Interviewer: Which surface does this minibinder cover on its target, a DUF1540 domain-containing protein from Bacillota?

The target sequence: MTNCTCTVTECKHNDDHCCCKSEILVNADSKNDCSCGCTCCASFDQKTFDSFKNSTQTPDPALKIGCNAVQCIHNENHLCQAESVAINGTNAQSGNHTECATFQAR

The starting binder: SLEREIDKFFDLFSKFARRLKKLEKAKNPDKKKVKKLIREIKKTIYRAERMKKNNPDSEVLRFIIVIFKDLLEEVKALQ

Backbone model:
């Protein structure tokens, strides 16, 4: 289990910088020469008026993260082994506007 | 190989998630597109479950099944 903080407040799963999902996917554009900017949260889902009002999930900072950024030092067999992960994004309209700030190339 | 199949599942998840987001943004989501996406996700879950049967200790296949089932429920909410 990985502690996750997320600045992407546009996501319906974000509550007070915590993710309400139990498992998320971080995707990478390239398996080679990857940096933080080539990663994104594929589980991002933009808030709508109804989803904002109807959230029934409580925040849980611990979650399981799958990741295909295989060049990351934290990636073990497509699963993130970092103790904590930061997902960043500003004015995100899609997952492509997010990134994993904890990514470190081997 | 199993690793290449895992990559394919992750790419499929991202593709389905983008299709869900487009449907959620529409004022009146096209019910035929919603139903088609549901069928495609169910098919993908079936394939992942078959692979897990042959790889019973695979944590990443368990993870894959969970994220697709979770995505399926989000798409079903648009029906």
């Amino acid at each position: 289990m990985t502690n996750c903080t997320c600045t992407v407040t546009e996501c319906k799963h974000n509550d007070d910088h915590c993710c309400c999902k139990s498992e998320i996917l971080v995707n990478a554009d390239s398996k080679n020469d990857c940096s933080c900017g080539c990663t994104c949260c594929a589980s991002f889902d933009q808030k709508t008026f109804d989803s904002f009002k109807n959230s029934t999930q409580t925040p849980d900072p611990a979650l399981k993260i799958g990741c295909n950024a295989v060049q990351c030092i934290h990636n073990e067999n497509h699963l993130c082994q970092a103790e904590s992960v930061a997902i960043n994004g500003t004015n995100a309209q899609s997952g492509n506007h997010t990134e994993c700030a904890t990514f470190q190339a081997r | 190989s199993l690793e290449r199949e895992i990559d394919k599942f992750f790419d499929l998840f991202s593709k389905f998630a983008r299709r869900l987001k487009k449907l959620e943004k529409a004022k009146n989501p096209d019910k035929k597109k919603v139903k088609k996406l549901i069928r495609e996700i169910k098919k993908t879950i079936y394939r992942a479950e078959r692979m897990k049967k042959n790889n019973p200790d695979s944590e990443v296949l368990r993870f894959i099944i969970v994220i697709f089932k979770d995505l399926l429920e989000e798409v079903k909410a648009l029906q």

Designer: Its first and third helices cover the target's strands around L25 and G66, plus neighboring loops bearing F44 and H78. All structures and binding effects here are computed and would need experimental confirmation. Each step mutates the best binder so far, the reference.

Interviewer: First, E3S/L20F/D70M. E3 grazes target H78, L20 has no steady contact, and D70 pairs with target K21. Gain, loss, or wash?

Designer: A predicted loss, with no reliable pose. Removing the salt bridge may contribute, but the mutations aren't separated.

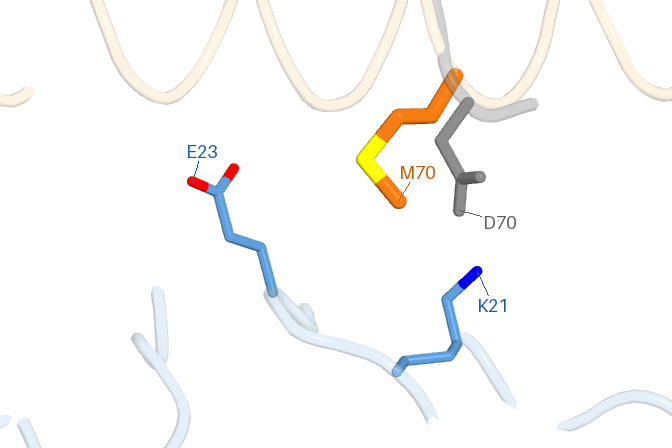
D70M near target K21 and E23, with the old side chain gray, the new orange and target residues blue. Each close-up shows one of several predicted models, with close polar atoms joined by dashes; some don't hold up in repeat predictions, and the text doesn't count them.

Interviewer: In E3H/E59R/R62V, E3 changes again. E59 pairs with target K64 and touches L79; R62 pairs with target E23, near K64. Keep or drop?

Designer: Drop it; predicted binding suffers and placement is uncertain. Reversing one charge and removing another plausibly spoils the match to this surface.

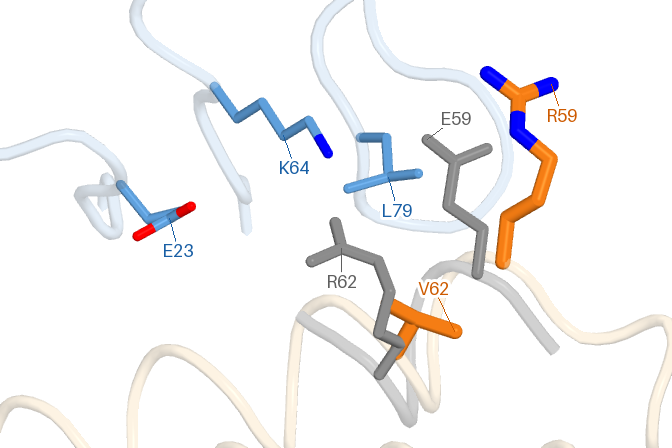
E59R/R62V near target E23, K64 and L79.

Interviewer: E24→K replaces a glutamate that pairs with target K12 but sits near D45. Weaker or stronger?

Designer: Weaker, most likely, with no dependable pose. Pairing with K12 may matter more than avoiding D45.

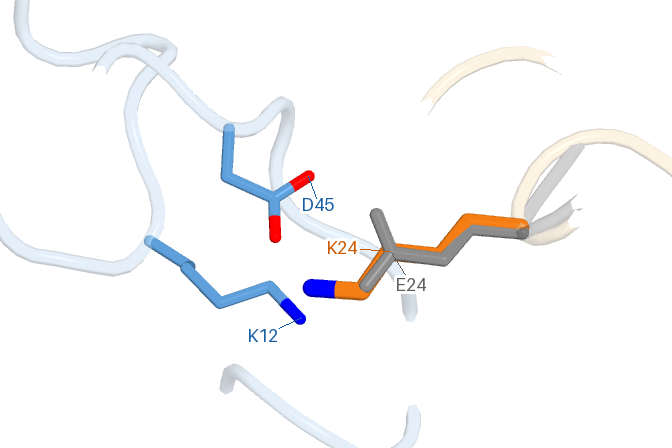
E24→K, overlaid on the earlier pose, near target K12 and D45.

Interviewer: D7 hydrogen-bonds to target H78, K27 has no steady partner, and E74 pairs with target K21. True or false: D7T/K27R/E74D would favor binding.

Designer: True, by a large predicted margin, making this the reference. T7 retains H78 and adds a backbone hydrogen bond with target N68. Binder F10 and D11 gain hydrogen bonds to target N27 and N68 respectively, and binder K21 pairs with target D45. R27 stays unengaged, while D74 and binder R62 lose their salt bridges. The first helix may sit better, though no single mutation can claim credit.

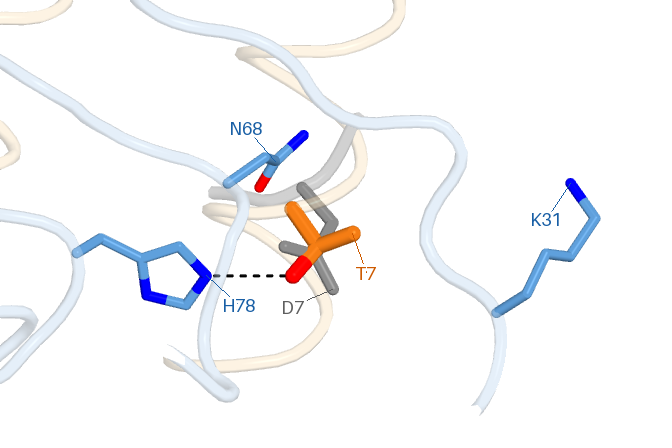
D7→T near target K31, N68 and H78.

Interviewer: Should I prioritize T7L/F10I/V66Y? Besides those T7 bonds, F10 lies against target L25, G66, C67, N68 and H78, and V66 against target E23.

Designer: No; predicted binding falls sharply, without a trustworthy pose. Losing the hydroxyl, losing the ring or crowding E23 could each contribute.

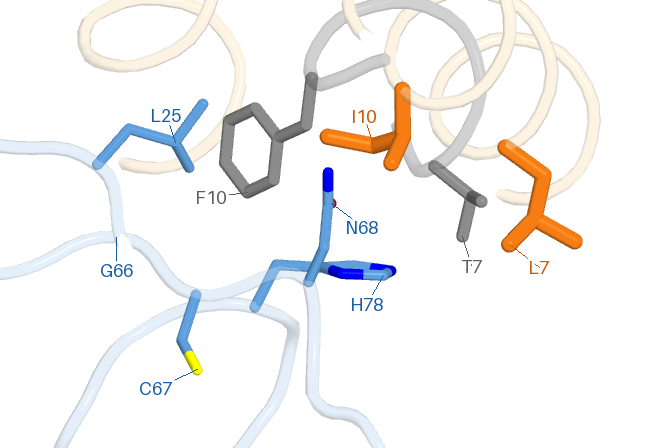
F10→I and T7→L near target L25, G66, C67, N68 and H78.

Interviewer: What do you expect from F13H/R62W/D70L? F13 rests on target L25 and A42, R62 is near target K64, and D70 now only brushes target K21.

Designer: Probably much diminished binding, with placement unresolved. Histidine may be too polar for that hydrophobic patch, though the other mutations confound this.

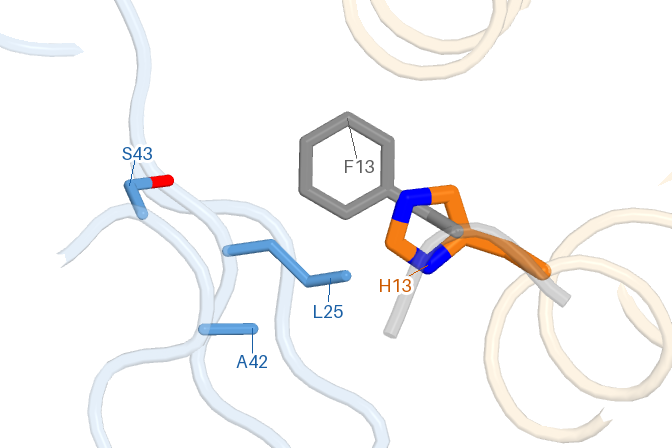
F13→H near target L25, A42 and S43.

Interviewer: R18→N changes a residue without steady target contact. Gain, loss, or wash?

Designer: A predicted wash. Asparagine finds no partner either, presumably explaining the indifference.

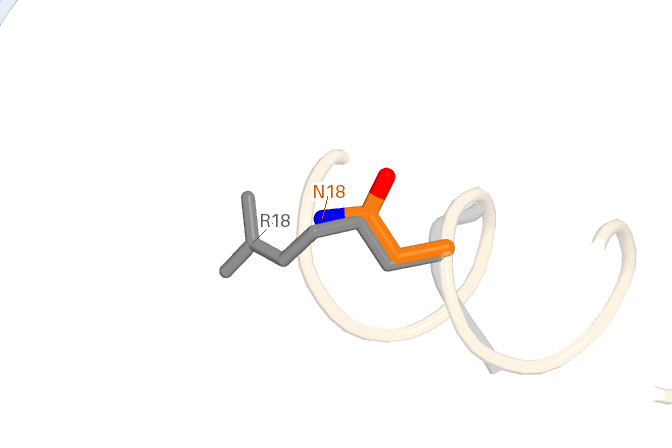
R18→N, with no target residue close enough to draw.

Interviewer: Binder K21 lies against target D45 and forms a salt bridge with it. Keep K21→N or drop it?

Designer: Keep it; predicted binding improves, and it becomes the reference. N21 hydrogen-bonds to the backbone of target F44. Binder E24 regains target K12, and binder K25 bonds to target Q46 and the Q93 backbone. The shorter, neutral side chain may let this end of the helix settle against the loop.

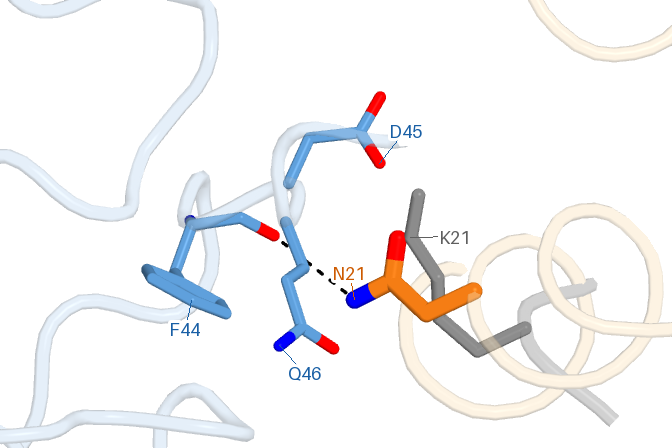
K21→N near target F44, D45 and Q46.

Interviewer: E24K/K25R/F63V alters those E24 and K25 contacts, plus F63, which covers target E23, I24, L25, I65 and G66. Weaker or stronger?

Designer: Much weaker, most likely. K24 pairs with target D45 but faces K12, R25 keeps only its Q46 bond, and V63 reaches just target E23 and K64. Binder N21 also loses F44. Valine seems too small, though it isn't tested alone.

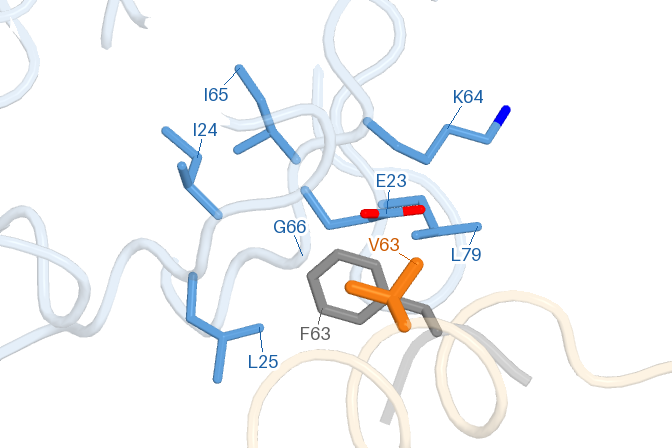
F63→V near target E23, I24, L25, K64, I65, G66 and L79.

Interviewer: S14 hydrogen-bonds to target N27. True or false: S14T/E24K/F63V, with the same E24 and F63 replacements, would favor binding.

Designer: False; it is predicted to disfavor binding strongly. T14 preserves N27 and touches target A42, but V63 retains only target E23, K24 again faces K12, and N21's bond disappears. The repeated pair is the likelier cause.

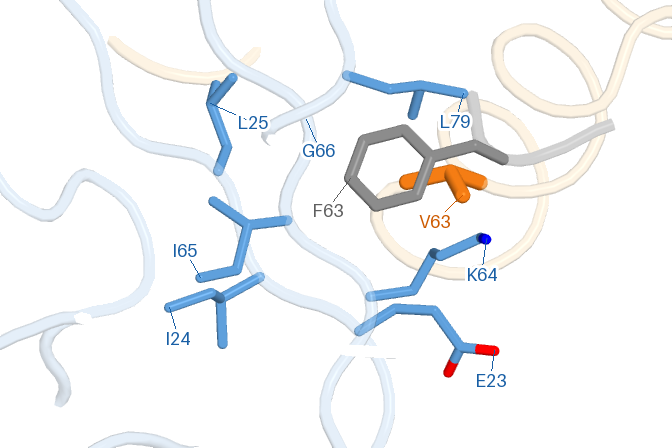
F63→V beside the target strands around E23, L25 and G66.

Interviewer: Should I prioritize A17S/K35R/F63V? A17 skims target A42, K35 has no steady contact, and F63 again starts across the strands.

Designer: No; predicted binding drops steeply. S17 bonds to A42's backbone, R35 stays unengaged, and V63 hardly reaches the target. With E24 intact, suspicion falls on the missing ring.

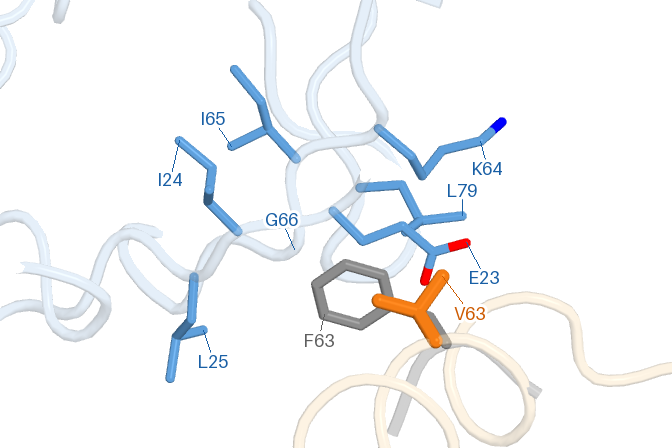
F63→V opposite target E23, K64, G66 and L79.

Interviewer: What should K25→R do alone, given lysine's bonds to target Q46 and Q93?

Designer: Probably leave binding unchanged. Arginine only grazes Q46, so those bonds look dispensable.

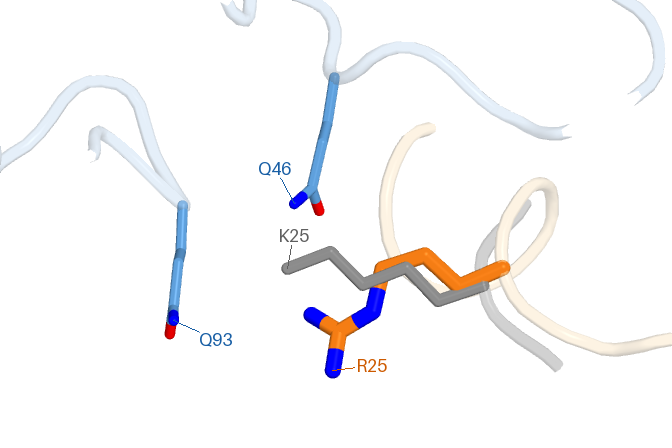
K25→R near target Q46 and Q93.

Interviewer: D11 hydrogen-bonds to target N27 and N68. Is D11→N a gain, loss, or wash?

Designer: A wash in the predictions. Asparagine keeps both partners, suggesting the charge is unnecessary.

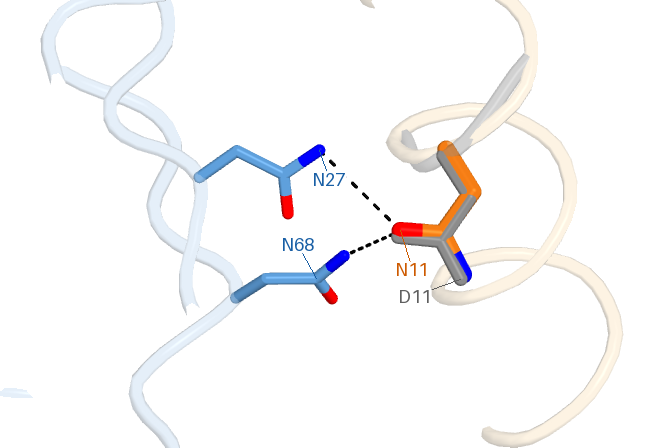
D11→N near target N27 and N68.

Interviewer: D11N/A17S/F63V combines the residues facing target N27 and N68, A42, and the strands. Keep or drop?

Designer: Drop it; predicted binding suffers. S17 bonds to A42, but N11 loses N68, binder T7 loses its H78 bond, and V63 makes only glancing contact. Lost strand coverage is again plausible.

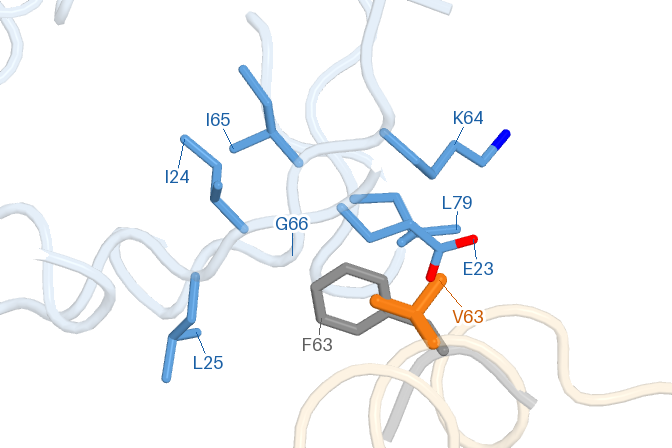
F63→V facing target E23, L25, I65 and G66.

Interviewer: In A17S/A26K/I67S, A17 skims target A42, A26 has no steady partner, and I67 rests on target E23 and L25. Weaker or stronger?

Designer: Weaker, most likely. S17 bonds to A42, K26 stays free, and S67 keeps only L25. Binder T7 and D11 lose hydrogen bonds too. Trading isoleucine's bulk for a small polar group may loosen the fit.

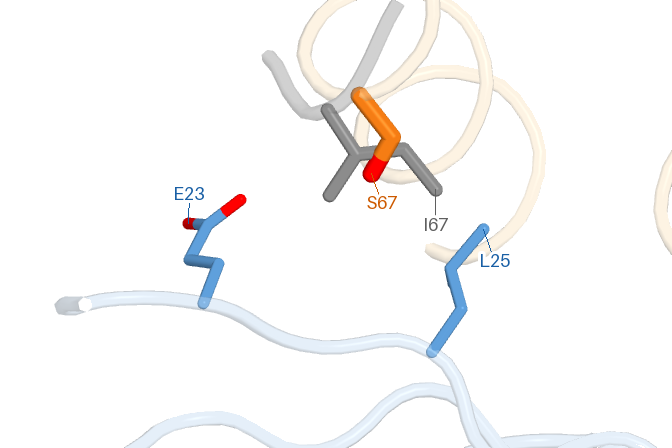
I67→S near target E23 and L25.

Interviewer: True or false: A17→S alone, at that light contact with target A42, would favor binding.

Designer: False; predicted binding is essentially unaffected. Serine gains the backbone bond, while binder I67 loses target L25. This neutrality, with that of D11→N, points toward F63→V, and less directly I67→S, in the earlier losses.

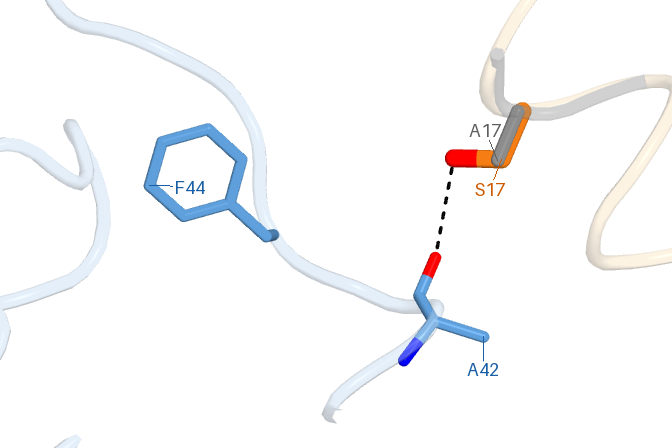
A17→S near target A42 and F44.

Interviewer: Should I prioritize R18→N on the present reference, where arginine still lacks a steady partner?

Designer: No particular reason; predicted binding is about the same, and asparagine again makes no lasting contact.

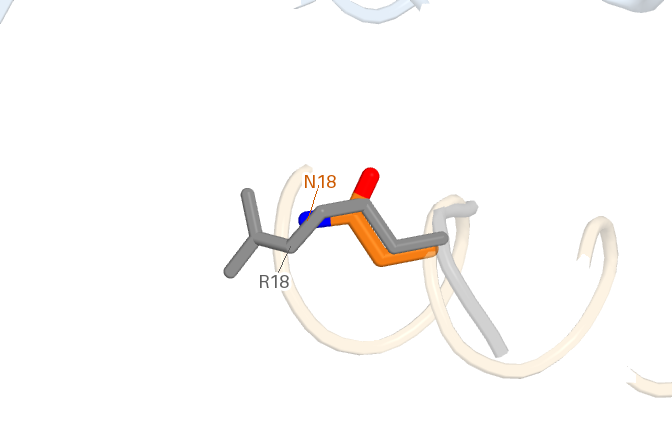
R18→N, with no target residue within drawing range.

Interviewer: Which design comes out best?

Designer: The one carrying D7T/K21N/K27R/E74D, with a confidently modelled interface and far better predicted binding than the start.

Its sequence: SLEREITKFFDLFSKFARRLNKLEKARNPDKKKVKKLIREIKKTIYRAERMKKNNPDSEVLRFIIVIFKDLLEDVKALQ

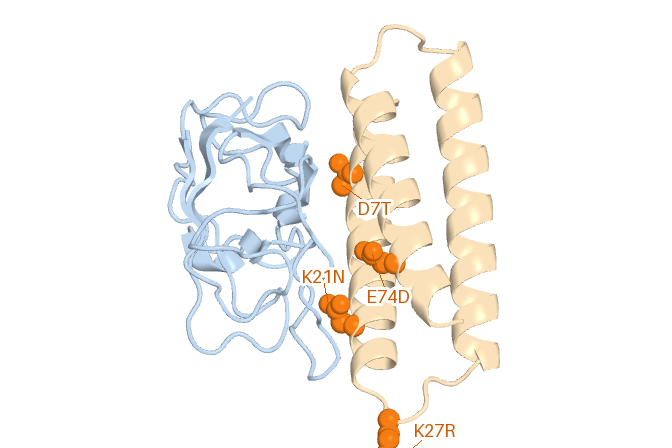
The final complex, target pale blue and binder pale orange, with changed side chains as orange spheres.

Interviewer: So what does this target want from a binder?

Designer: The predictions favor large hydrophobic side chains over its strands. Binder F63 has the best support; F10, F13 and I67 also cover target L25, but change only alongside other mutations. Around them, the predictions favor compact hydrogen-bonding residues: T7 toward target N68 and H78, aspartate or asparagine at 11 toward target N27 and N68, and N21 toward target F44's backbone. Binder E24 suits target K12, and the salt bridges of binder E59, R62 and D70 look worth preserving, on weaker evidence. Binder positions 17, 18 and 25 tolerate the substitutions tried. Avoid lysine at 24 and shrinking the hydrophobic contacts, and don't assume an extra hydrogen bond will raise predicted affinity.